Substitutions in an antibody Fv against an Emticicia YdhG-like protein

Target, a YdhG-like domain-containing protein from Emticicia: MNKYISIENFIESQEPLIATLMSQLRVTILNAHPKMIERFMFNTAMFGVKNEFCYFVVLKKNAGIEVGFHRGFQMSNEQGLLESKKRKFIHGVTFRDLEDFKKKEASFKEILQEAIILDDINEKSIFSEILQAGRKKKS

Starting Fv: VH: QVQLVQSGAEVKKPGASVKVSCKASGYDFLEAVIHWVRQAPGQGLEWMGWIGLLLDNENYAQKVQGRVTMTADTSTSTAYMDLRSLRSDDTAVYYCARGLGFHVLDVWGQGTTVTVSS VL: DIVMTQTPLSLSVTPGQPASISCKSSQSLLKSTRNNYVYWYLQKPGQPPQLLIYEVSKRASGVPDRFSGSGSGTDFTLKISRVEAEDVGIYYCMQLFGNTATFGQGTKVEIK

The predicted pose of the binder on its target:
């Protein structure tokens, strides 16, 4: 279904507390780098500098928002906030509400800076790397 | 080795439904999007939609909106495309494709021929 | 919906000669990002489509360097520097801007 046409429309369609949380997360991510790009794709917001590296997922029953990081498996997780949830590459940070965001905000900003550095130092997106790795395993 | 293996050919009458399966192997099914693309005899490729397990959502082409449902079973790594109220112009080969990074359709299934005739 | 218009629809090429296929979108694909999500596929006779080029100009794994893609905004081009017999088939461009994808009509490439 083509439910949403923009990130603004997506935010406006959420339950009020989720919309508030999403707006705060959006502003925080956009302010993390002067060249941060926001793109609405696959019915969600995606963010990146060179390549997209994170996106929003609204959790079931409006339990919060997960920010998924494409290179999560490469991130240090010194803050203990990144969760794999049995995913190989993508690890996410979950925020239940705005109070939870405020508690995690400083750590989340550190995680964002690590993701920005990973995006900058890698020539290819993680997905381009996966695509090319299949080539190296050909017999 | 990344593979998408689709169910076998189907012959249907107008008004019936068809459900095509696409079994994935060799990659993390949870982290990919599955696209469905069809091709009528002698015609070009027509995108039908995607289902995203990571994103817990789906999107369909306007032409098939209201007649199609795309689902997935993570326990069997299988995606499904269910097309209802079949018409003769739904006769086509139906492909599934892995959307790496969501949008790069890098691996395609072998195709499933669906013939709709009276 | 974004319409992708391919030209030519058919191309007959002497072996070893270059080929060029144009794809034009009905609207700019730079509208919300600096990345253009434009792809090229080859469908050889009797086979499923295969990815050649992703993100305008990046070659997929195993694709020879005689294939190159270029373009921005509304105008995109696939070039084959020296056409070989194995390059016969139908070439499709595709865009995936936002939530929906659309293919061009296809360009059939044949050897003279």
């Amino acid at each position: 279904m083509n439910k949403y046409i923009s990130i603004e429309n997506f935010i406006e369609s959420q339950e009020p507390l989720i919309a508030t949380l999403m707006s705060q997360l959006r502003v925080t991510i956009l302010n993390a780098h002067p060249k941060m790009i926001e793109r609405f794709m696959f019915n969600t917001a995606m963010f990146g500098v060179k390549n997209e590296f994170c996106y929003f997922v609204v959790l079931k029953k409006n339990a919060g928002i997960e920010v998924g990081f494409h290179r999560g498996f490469q991130m240090s997780n010194e803050q203990g906030l990144l969760e794999s949830k049995k995913r190989k590459f993508i690890h996410g940070v979950t925020f239940r509400d705005l109070e939870d965001f405020k508690k995690k905000e400083a750590s989340f900003k550190e995680i964002l800076q690590e993701a920005i550095i990973l995006d900058d130092i890698n020539e290819k997106s993680i997905f381009s790397e996966i695509l090319q790795a299949g080539r190296k395993k050909k017999s | 080795q990344v593979q998408l293996v689709q169910s076998g050919a189907e012959v249907k009458k107008p008004g019936a439904s068809v459900k095509v399966s696409c079994k994935a192997s060799g990659y993390d099914f949870l982290e990919a999007v599955i696209h469905w693309v069809r091709q009528a005899p002698g015609q070009g490729l027509e995108w039908m939609g995607w289902i995203g397990l990571l994103l817990d959502n789906e999107n369909y082409a306007q032409k098939v909106q209201g007649r199609v449902t795309m689902t997935a079973d993570t326990s069997t790594s299988t995606a499904y495309m269910d097309l209802r109220s079949l018409r003769s112009d739904d006769t086509a080969v139906y492909y599934c494709a892995r959307g790496l990074g969501f949008h790069v359709l890098d691996v395609w299934g072998q195709g499933t021929t669906v013939t709709v005739s009276s | 919906d974004i319409v992708m218009t391919q030209t030519p629809l058919s191309l007959s090429v002497t072996p070893g000669q270059p080929a060029s296929i144009s794809c034009k979108s009905s609207q700019s694909l730079l509208k919300s990002t600096r990345n253009n999500y434009v792809y090229w596929y080859l469908q050889k006779p009797g086979q499923p489509p295969q990815l050649l080029i992703y993100e305008v100009s990046k070659r997929a794994s195993g694709v020879p360097d005689r294939f190159s893609g270029s373009g921005s905004g509304t105008d995109f081009t696939l070039k084959i520097s020296r056409v070989e017999a194995e390059d016969v088939g139908i070439y499709y461009c595709m865009q995936l801007f936002g939530n929906t994808a659309t293919f061009g009509q296809g360009t059939k490439v044949e050897i003279k």

The site centered on target F42, a loop residue surrounded by VH W50, VH L55, VH F102, VH H103 and VL L96. CDR-H1 met the target backbone from K88 to I90, CDR-L1 lay against the strand from I37 to M41, and VH L100 and VL Y54 contacted the helix around L131.

Binder residues are marked VH or VL and numbered sequentially along each chain; unmarked residues are the target's. Structures and binding changes alike came from a prediction model, not from measurement. Each mutant was made from, and compared with, the best design so far, called the template.

Mutant 1 combined G to E at VH position 101, F to V at VH position 102 and S to D at VL position 61. Predicted binding was greatly reduced, with no reliable pose. VH G101 had lain near F127, VH F102 had rested against F42 and M46, and VL S61 had hydrogen-bonded to the R135 backbone. Losing the aromatic ring or adding either charge could have been responsible.

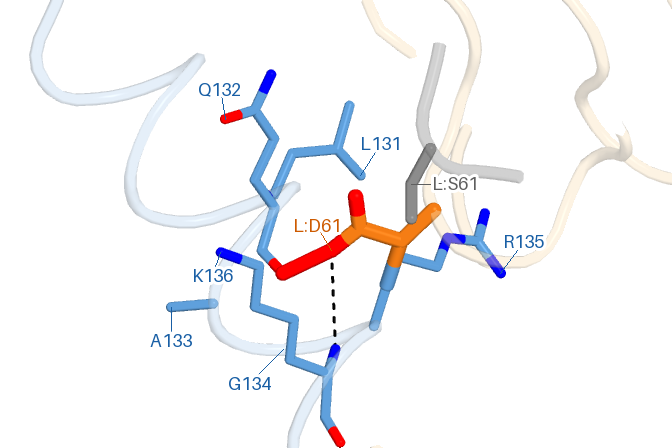
S to D at VL position 61 is shown near Q132 and R135, with the old side chain gray, the new one orange and target residues blue. Each close-up shows one of several predicted models, with close polar atoms joined by dashes; the text goes by what most predictions agree on, which may be fewer bonds.

Mutant 2, F to W at VH position 102, was predicted to bind more tightly and became the template. The tryptophan kept the contacts with F42 and M46 and also reached Y55. Its larger ring probably covered this hydrophobic patch more fully.

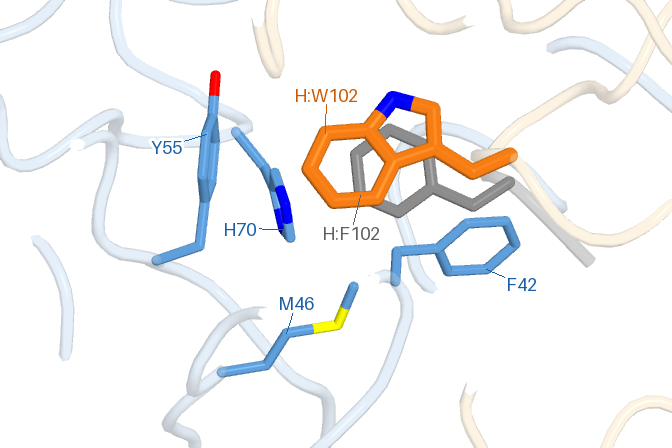
F to W at VH position 102 is shown with F42, M46, Y55 and H70.

Mutant 3 paired L to F at VH position 100 with N to R at VL position 99, and was computed to be highly unfavorable. The complex could not be placed with confidence. VH L100 had fitted against F127, I130 and L131, while VL N99 had hydrogen-bonded to the N43 side chain and the backbone of Y4, F42 and N43. A long arginine may not reproduce a short amide's bonds, though the phenylalanine could also have crowded the helix.

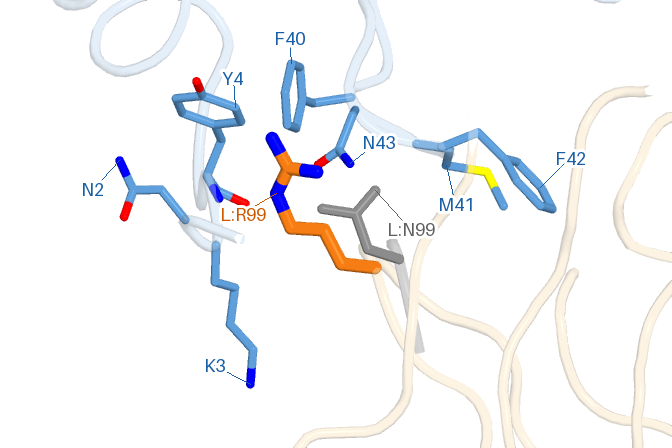
N to R at VL position 99 is overlaid on the template's pose beside Y4, F42 and N43.

Mutant 4 carried N to D at VH position 57, A to L at VL position 60 and F to H at VL position 97. Predicted binding improved, and all three were kept. Where the asparagine had only grazed F42 and N43, VH D57 formed a salt bridge with K3 and a hydrogen bond with N43. VL L60 reached L131 and R135, which alanine had not, and VH V104 also gained contact with L131. Neither residue at VL position 97 made steady contact, so the other two substitutions were the likelier contributors.

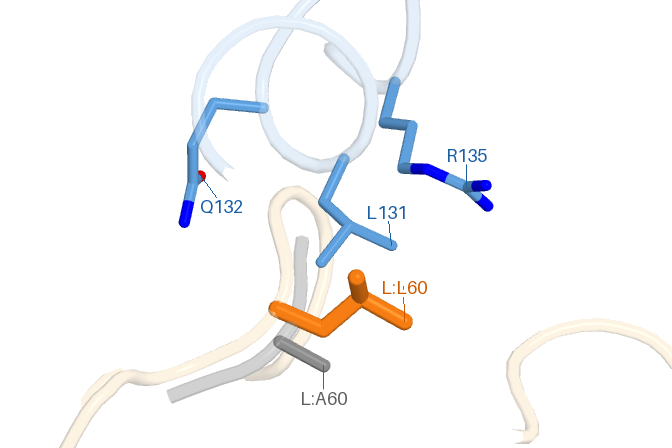
A to L at VL position 60 is shown with L131, Q132 and R135.

Mutant 5 changed D to Q at VH position 106, L to W at VL position 60 and N to L at VL position 99. The set was predicted to be severely damaging and gave no dependable pose. VH D106 and VL L60 had both touched L131 and R135, the aspartate through a salt bridge to the arginine. The mutant removed that charge, added bulk nearby and lost the hydrogen-bonding amide of VL N99, any of which may have mattered.

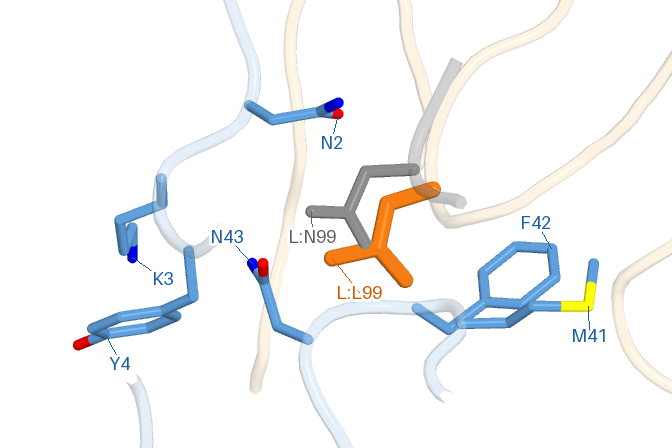
N to L at VL position 99 is overlaid on the template's pose beside N2, F42 and N43.

Mutant 6, with R to G at VL position 34 and L to I at VL position 96, was predicted to bind more weakly. The arginine's hydrogen bond to the K50 backbone disappeared, as did the contact between VL S61 and Q132. The isoleucine kept F42 and added M41, which pointed to the missing arginine as the more probable cause.

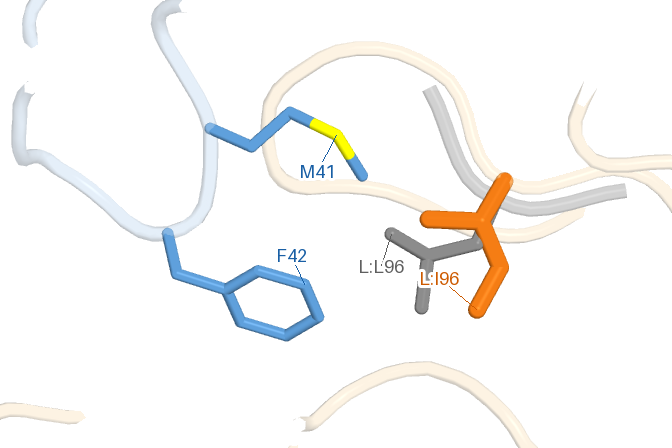
L to I at VL position 96 is shown with M41 and F42.

Mutant 7 joined N to D at VH position 59 with T to V at VL position 100, and predicted binding was reduced. Like the asparagine, VH D59 only brushed the target's N terminus, while VL V100 traded a faint contact with N2 for packing against M1. VL R34 gained I37, but VL G98 lost its backbone hydrogen bond with F42. These mixed shifts did not clearly explain the result.

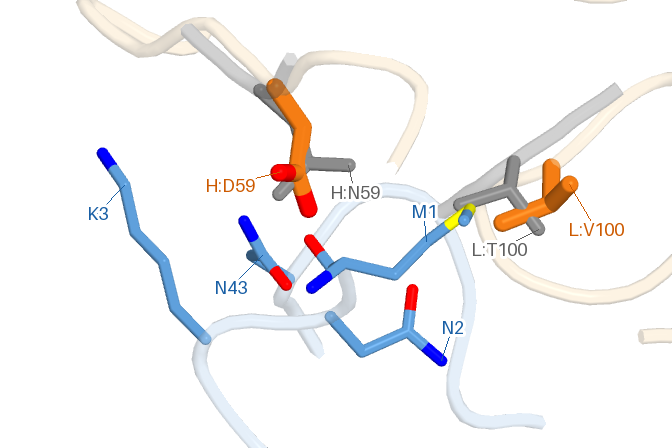
N to D at VH position 59 and T to V at VL position 100 are shown with M1, N2, K3 and N43.

Mutant 8 comprised G to V at VH position 101, H to F at VH position 103 and G to F at VL position 98. It was computed to be strongly unfavorable. The new side chains met F127, F42 and N2, respectively, but the backbone bond from VL G98 to F42 was gone. VH H35 and VH W50 also came away from F42, and VH L54 from R87. Bulk in place of the glycines may have displaced the surrounding loops.

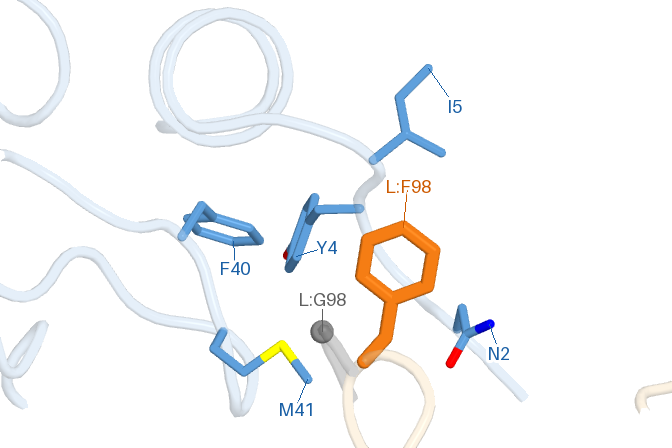
G to F at VL position 98 is shown with N2, Y4, F40 and M41.

Mutant 9, K to Y at VL position 31 with K to N at VL position 58, was predicted to be advantageous and became the template. VL K31 had made no lasting contact, whereas the tyrosine lay against R39 and hydrogen-bonded to the F40 backbone. VL R34 gained contact with I37 and a bond to the V49 backbone, and VL position 58 lost only a marginal contact with S128. Aromatic rings pair well with arginine, so the tyrosine plausibly helped, although it was not tested alone.

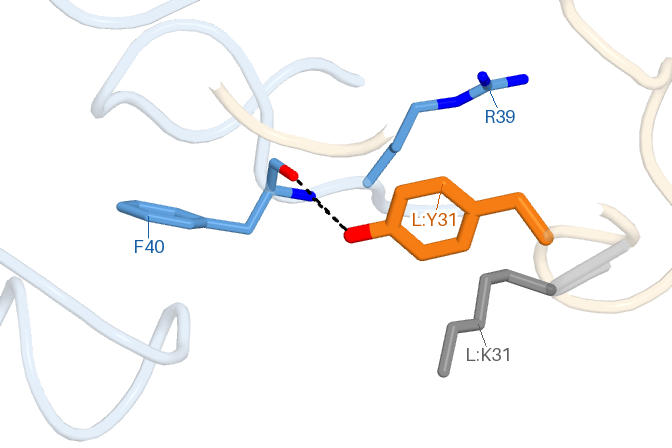
K to Y at VL position 31 is shown with R39 and F40.

Mutant 10 made the substitutions E to M at VH position 31 and T to V at VL position 33, which reduced predicted binding. The glutamate had packed along R87 to I90 and hydrogen-bonded to the backbone of K88, F89 and I90. Methionine kept only the packing against F89. A light touch of VL V33 on I37 and a new contact between VL R34 and R39 apparently did not make up for the lost carboxylate.

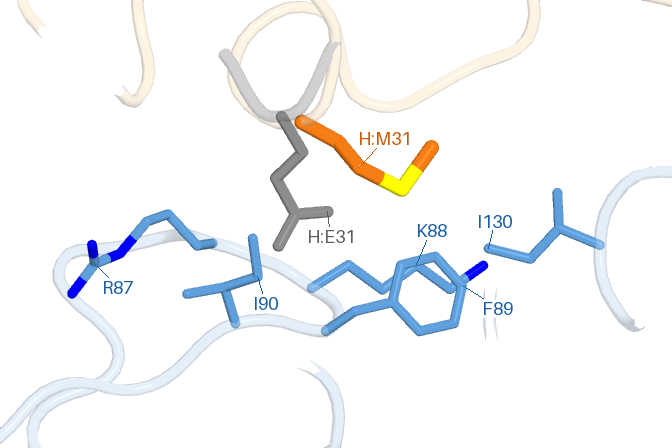
E to M at VH position 31 is shown with R87, K88, F89 and I90.

Mutant 11 had L to Q at VH position 30 and S to L at VL position 32. Predicted binding was essentially unchanged, and neither was kept. VH L30 had skimmed R87, while the glutamine packed against it and bonded to the K86 backbone. VL position 32 stayed at the fringe, near I37. The added hydrogen bond may have merely replaced one to water.

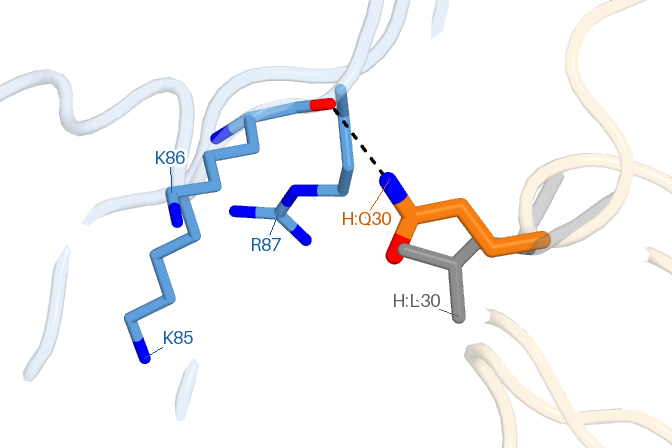
L to Q at VH position 30 is shown with K85, K86 and R87.

Mutant 12 combined N to P at VL position 35 with T to Y at VL position 100. The pair was computed to be favorable and was carried forward. The proline, like the asparagine, scarcely reached R39, but the tyrosine turned a faint contact with N2 into packing. VH Y60 gained a backbone bond with M1, VL H97 bonded to R39, and VL R34 met E52. VL S61 left R135, and VL G98 lost its bond with F42, which was thus apparently dispensable. The larger ring, a stiffer CDR-L1 or both could have helped.

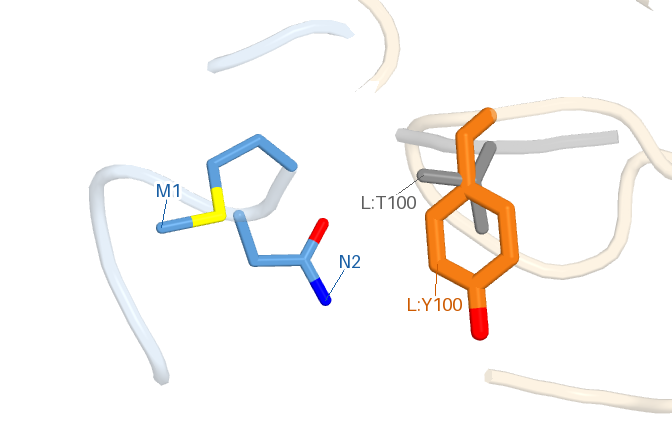
T to Y at VL position 100 is shown with M1 and N2.

Mutant 13, L to I at VH position 30, was predicted to be tolerated, with no clear change, so the template stayed. Isoleucine settled against R87 where leucine had only approached K85 to R87, and VH H35 lost contact with F42. As with glutamine, closer contact here brought no evident benefit.

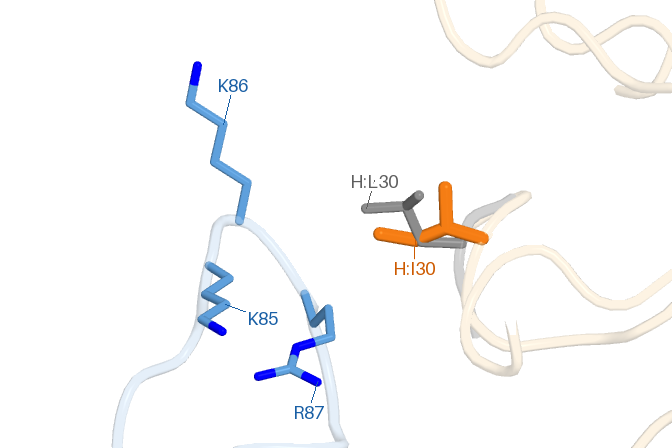
L to I at VH position 30 is shown with K85, K86 and R87.

Mutant 14, D to L at VH position 106, was predicted to bind more weakly. Both side chains touched L131, but with leucine, VH L100 lost its contact with L131 and VL Y54 its hydrogen bond to S128, although VH H103 gained M41. Despite facing a hydrophobic residue, the aspartate seemed to help position its neighbors on the helix.

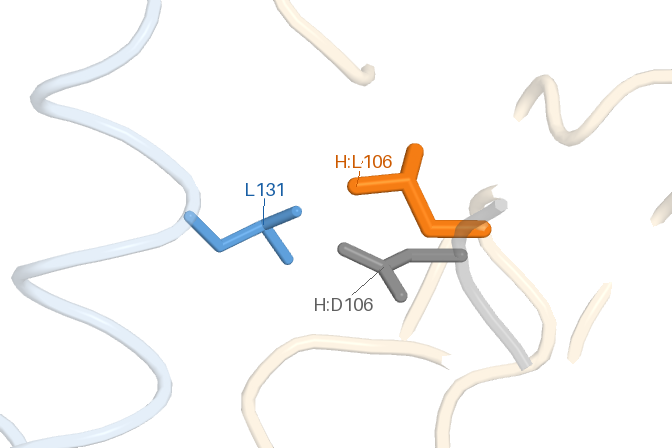
D to L at VH position 106 is shown with L131.

Mutant 15 carried W to F at VH position 102, Y to D at VL position 31 and G to E at VL position 98, and predicted binding was sharply reduced. The phenylalanine still met F42, M46 and Y55, but the aspartate lost the tyrosine's contacts with E38 and R39. VL E98 bonded to N2 and the F42 backbone, VL T33 gained I37 and VL S61 regained R135. Meanwhile VH E31 lost packing against I90, VH L54 left R87 and VH Y60 released M1. Reversing the substitution of mutant 2 probably contributed, alongside the missing tyrosine and the replaced glycine.

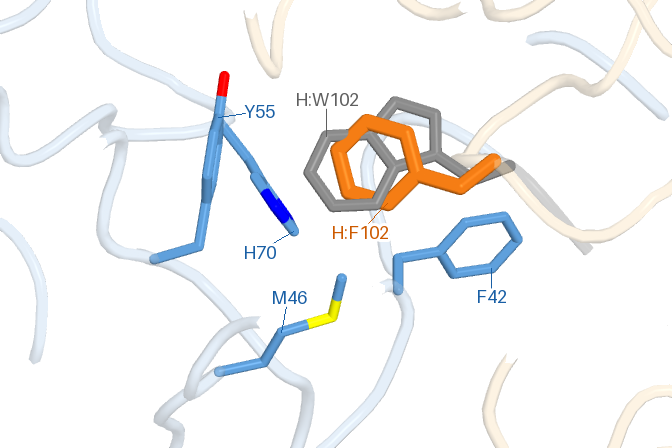
W to F at VH position 102 is shown with F42, M46, Y55 and H70.

The best design overall was mutant 12, which had a confidently modelled interface and was predicted to bind far more tightly than the start. Its new residues were VH D57, VH W102, VL Y31, VL P35, VL N58, VL L60, VL H97 and VL Y100.

Final Fv: VH: QVQLVQSGAEVKKPGASVKVSCKASGYDFLEAVIHWVRQAPGQGLEWMGWIGLLLDDENYAQKVQGRVTMTADTSTSTAYMDLRSLRSDDTAVYYCARGLGWHVLDVWGQGTTVTVSS VL: DIVMTQTPLSLSVTPGQPASISCKSSQSLLYSTRPNYVYWYLQKPGQPPQLLIYEVSNRLSGVPDRFSGSGSGTDFTLKISRVEAEDVGIYYCMQLHGNYATFGQGTKVEIK

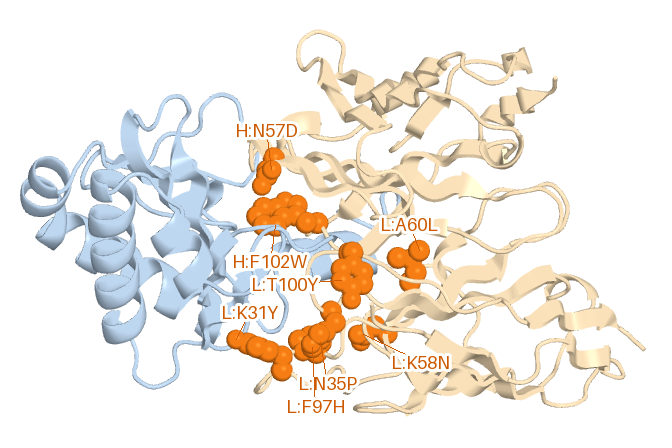
The final complex is shown with the target pale blue, the binder pale orange and the side chains that differ from the start as orange spheres.

The predictions favored an aromatic and aliphatic enclosure around F42, with tryptophan at VH position 102, the only gain traced to a single substitution. They favored polar side chains that bond to the target backbone, namely VH E31, VL R34 and VL N99. At L131 the preferred arrangement combined VH L100 and VL L60 with VL Y54 and VH D106. Tyrosines at VL positions 31 and 100 and aspartate at VH position 57 belonged to favorable sets, while VH position 30 appeared permissive. The predictions argued against leucine at VH position 106 and, from combined substitutions only, against replacing the backbone-binding side chains, shrinking VH position 102 or putting larger residues in place of VH G101 and VL G98.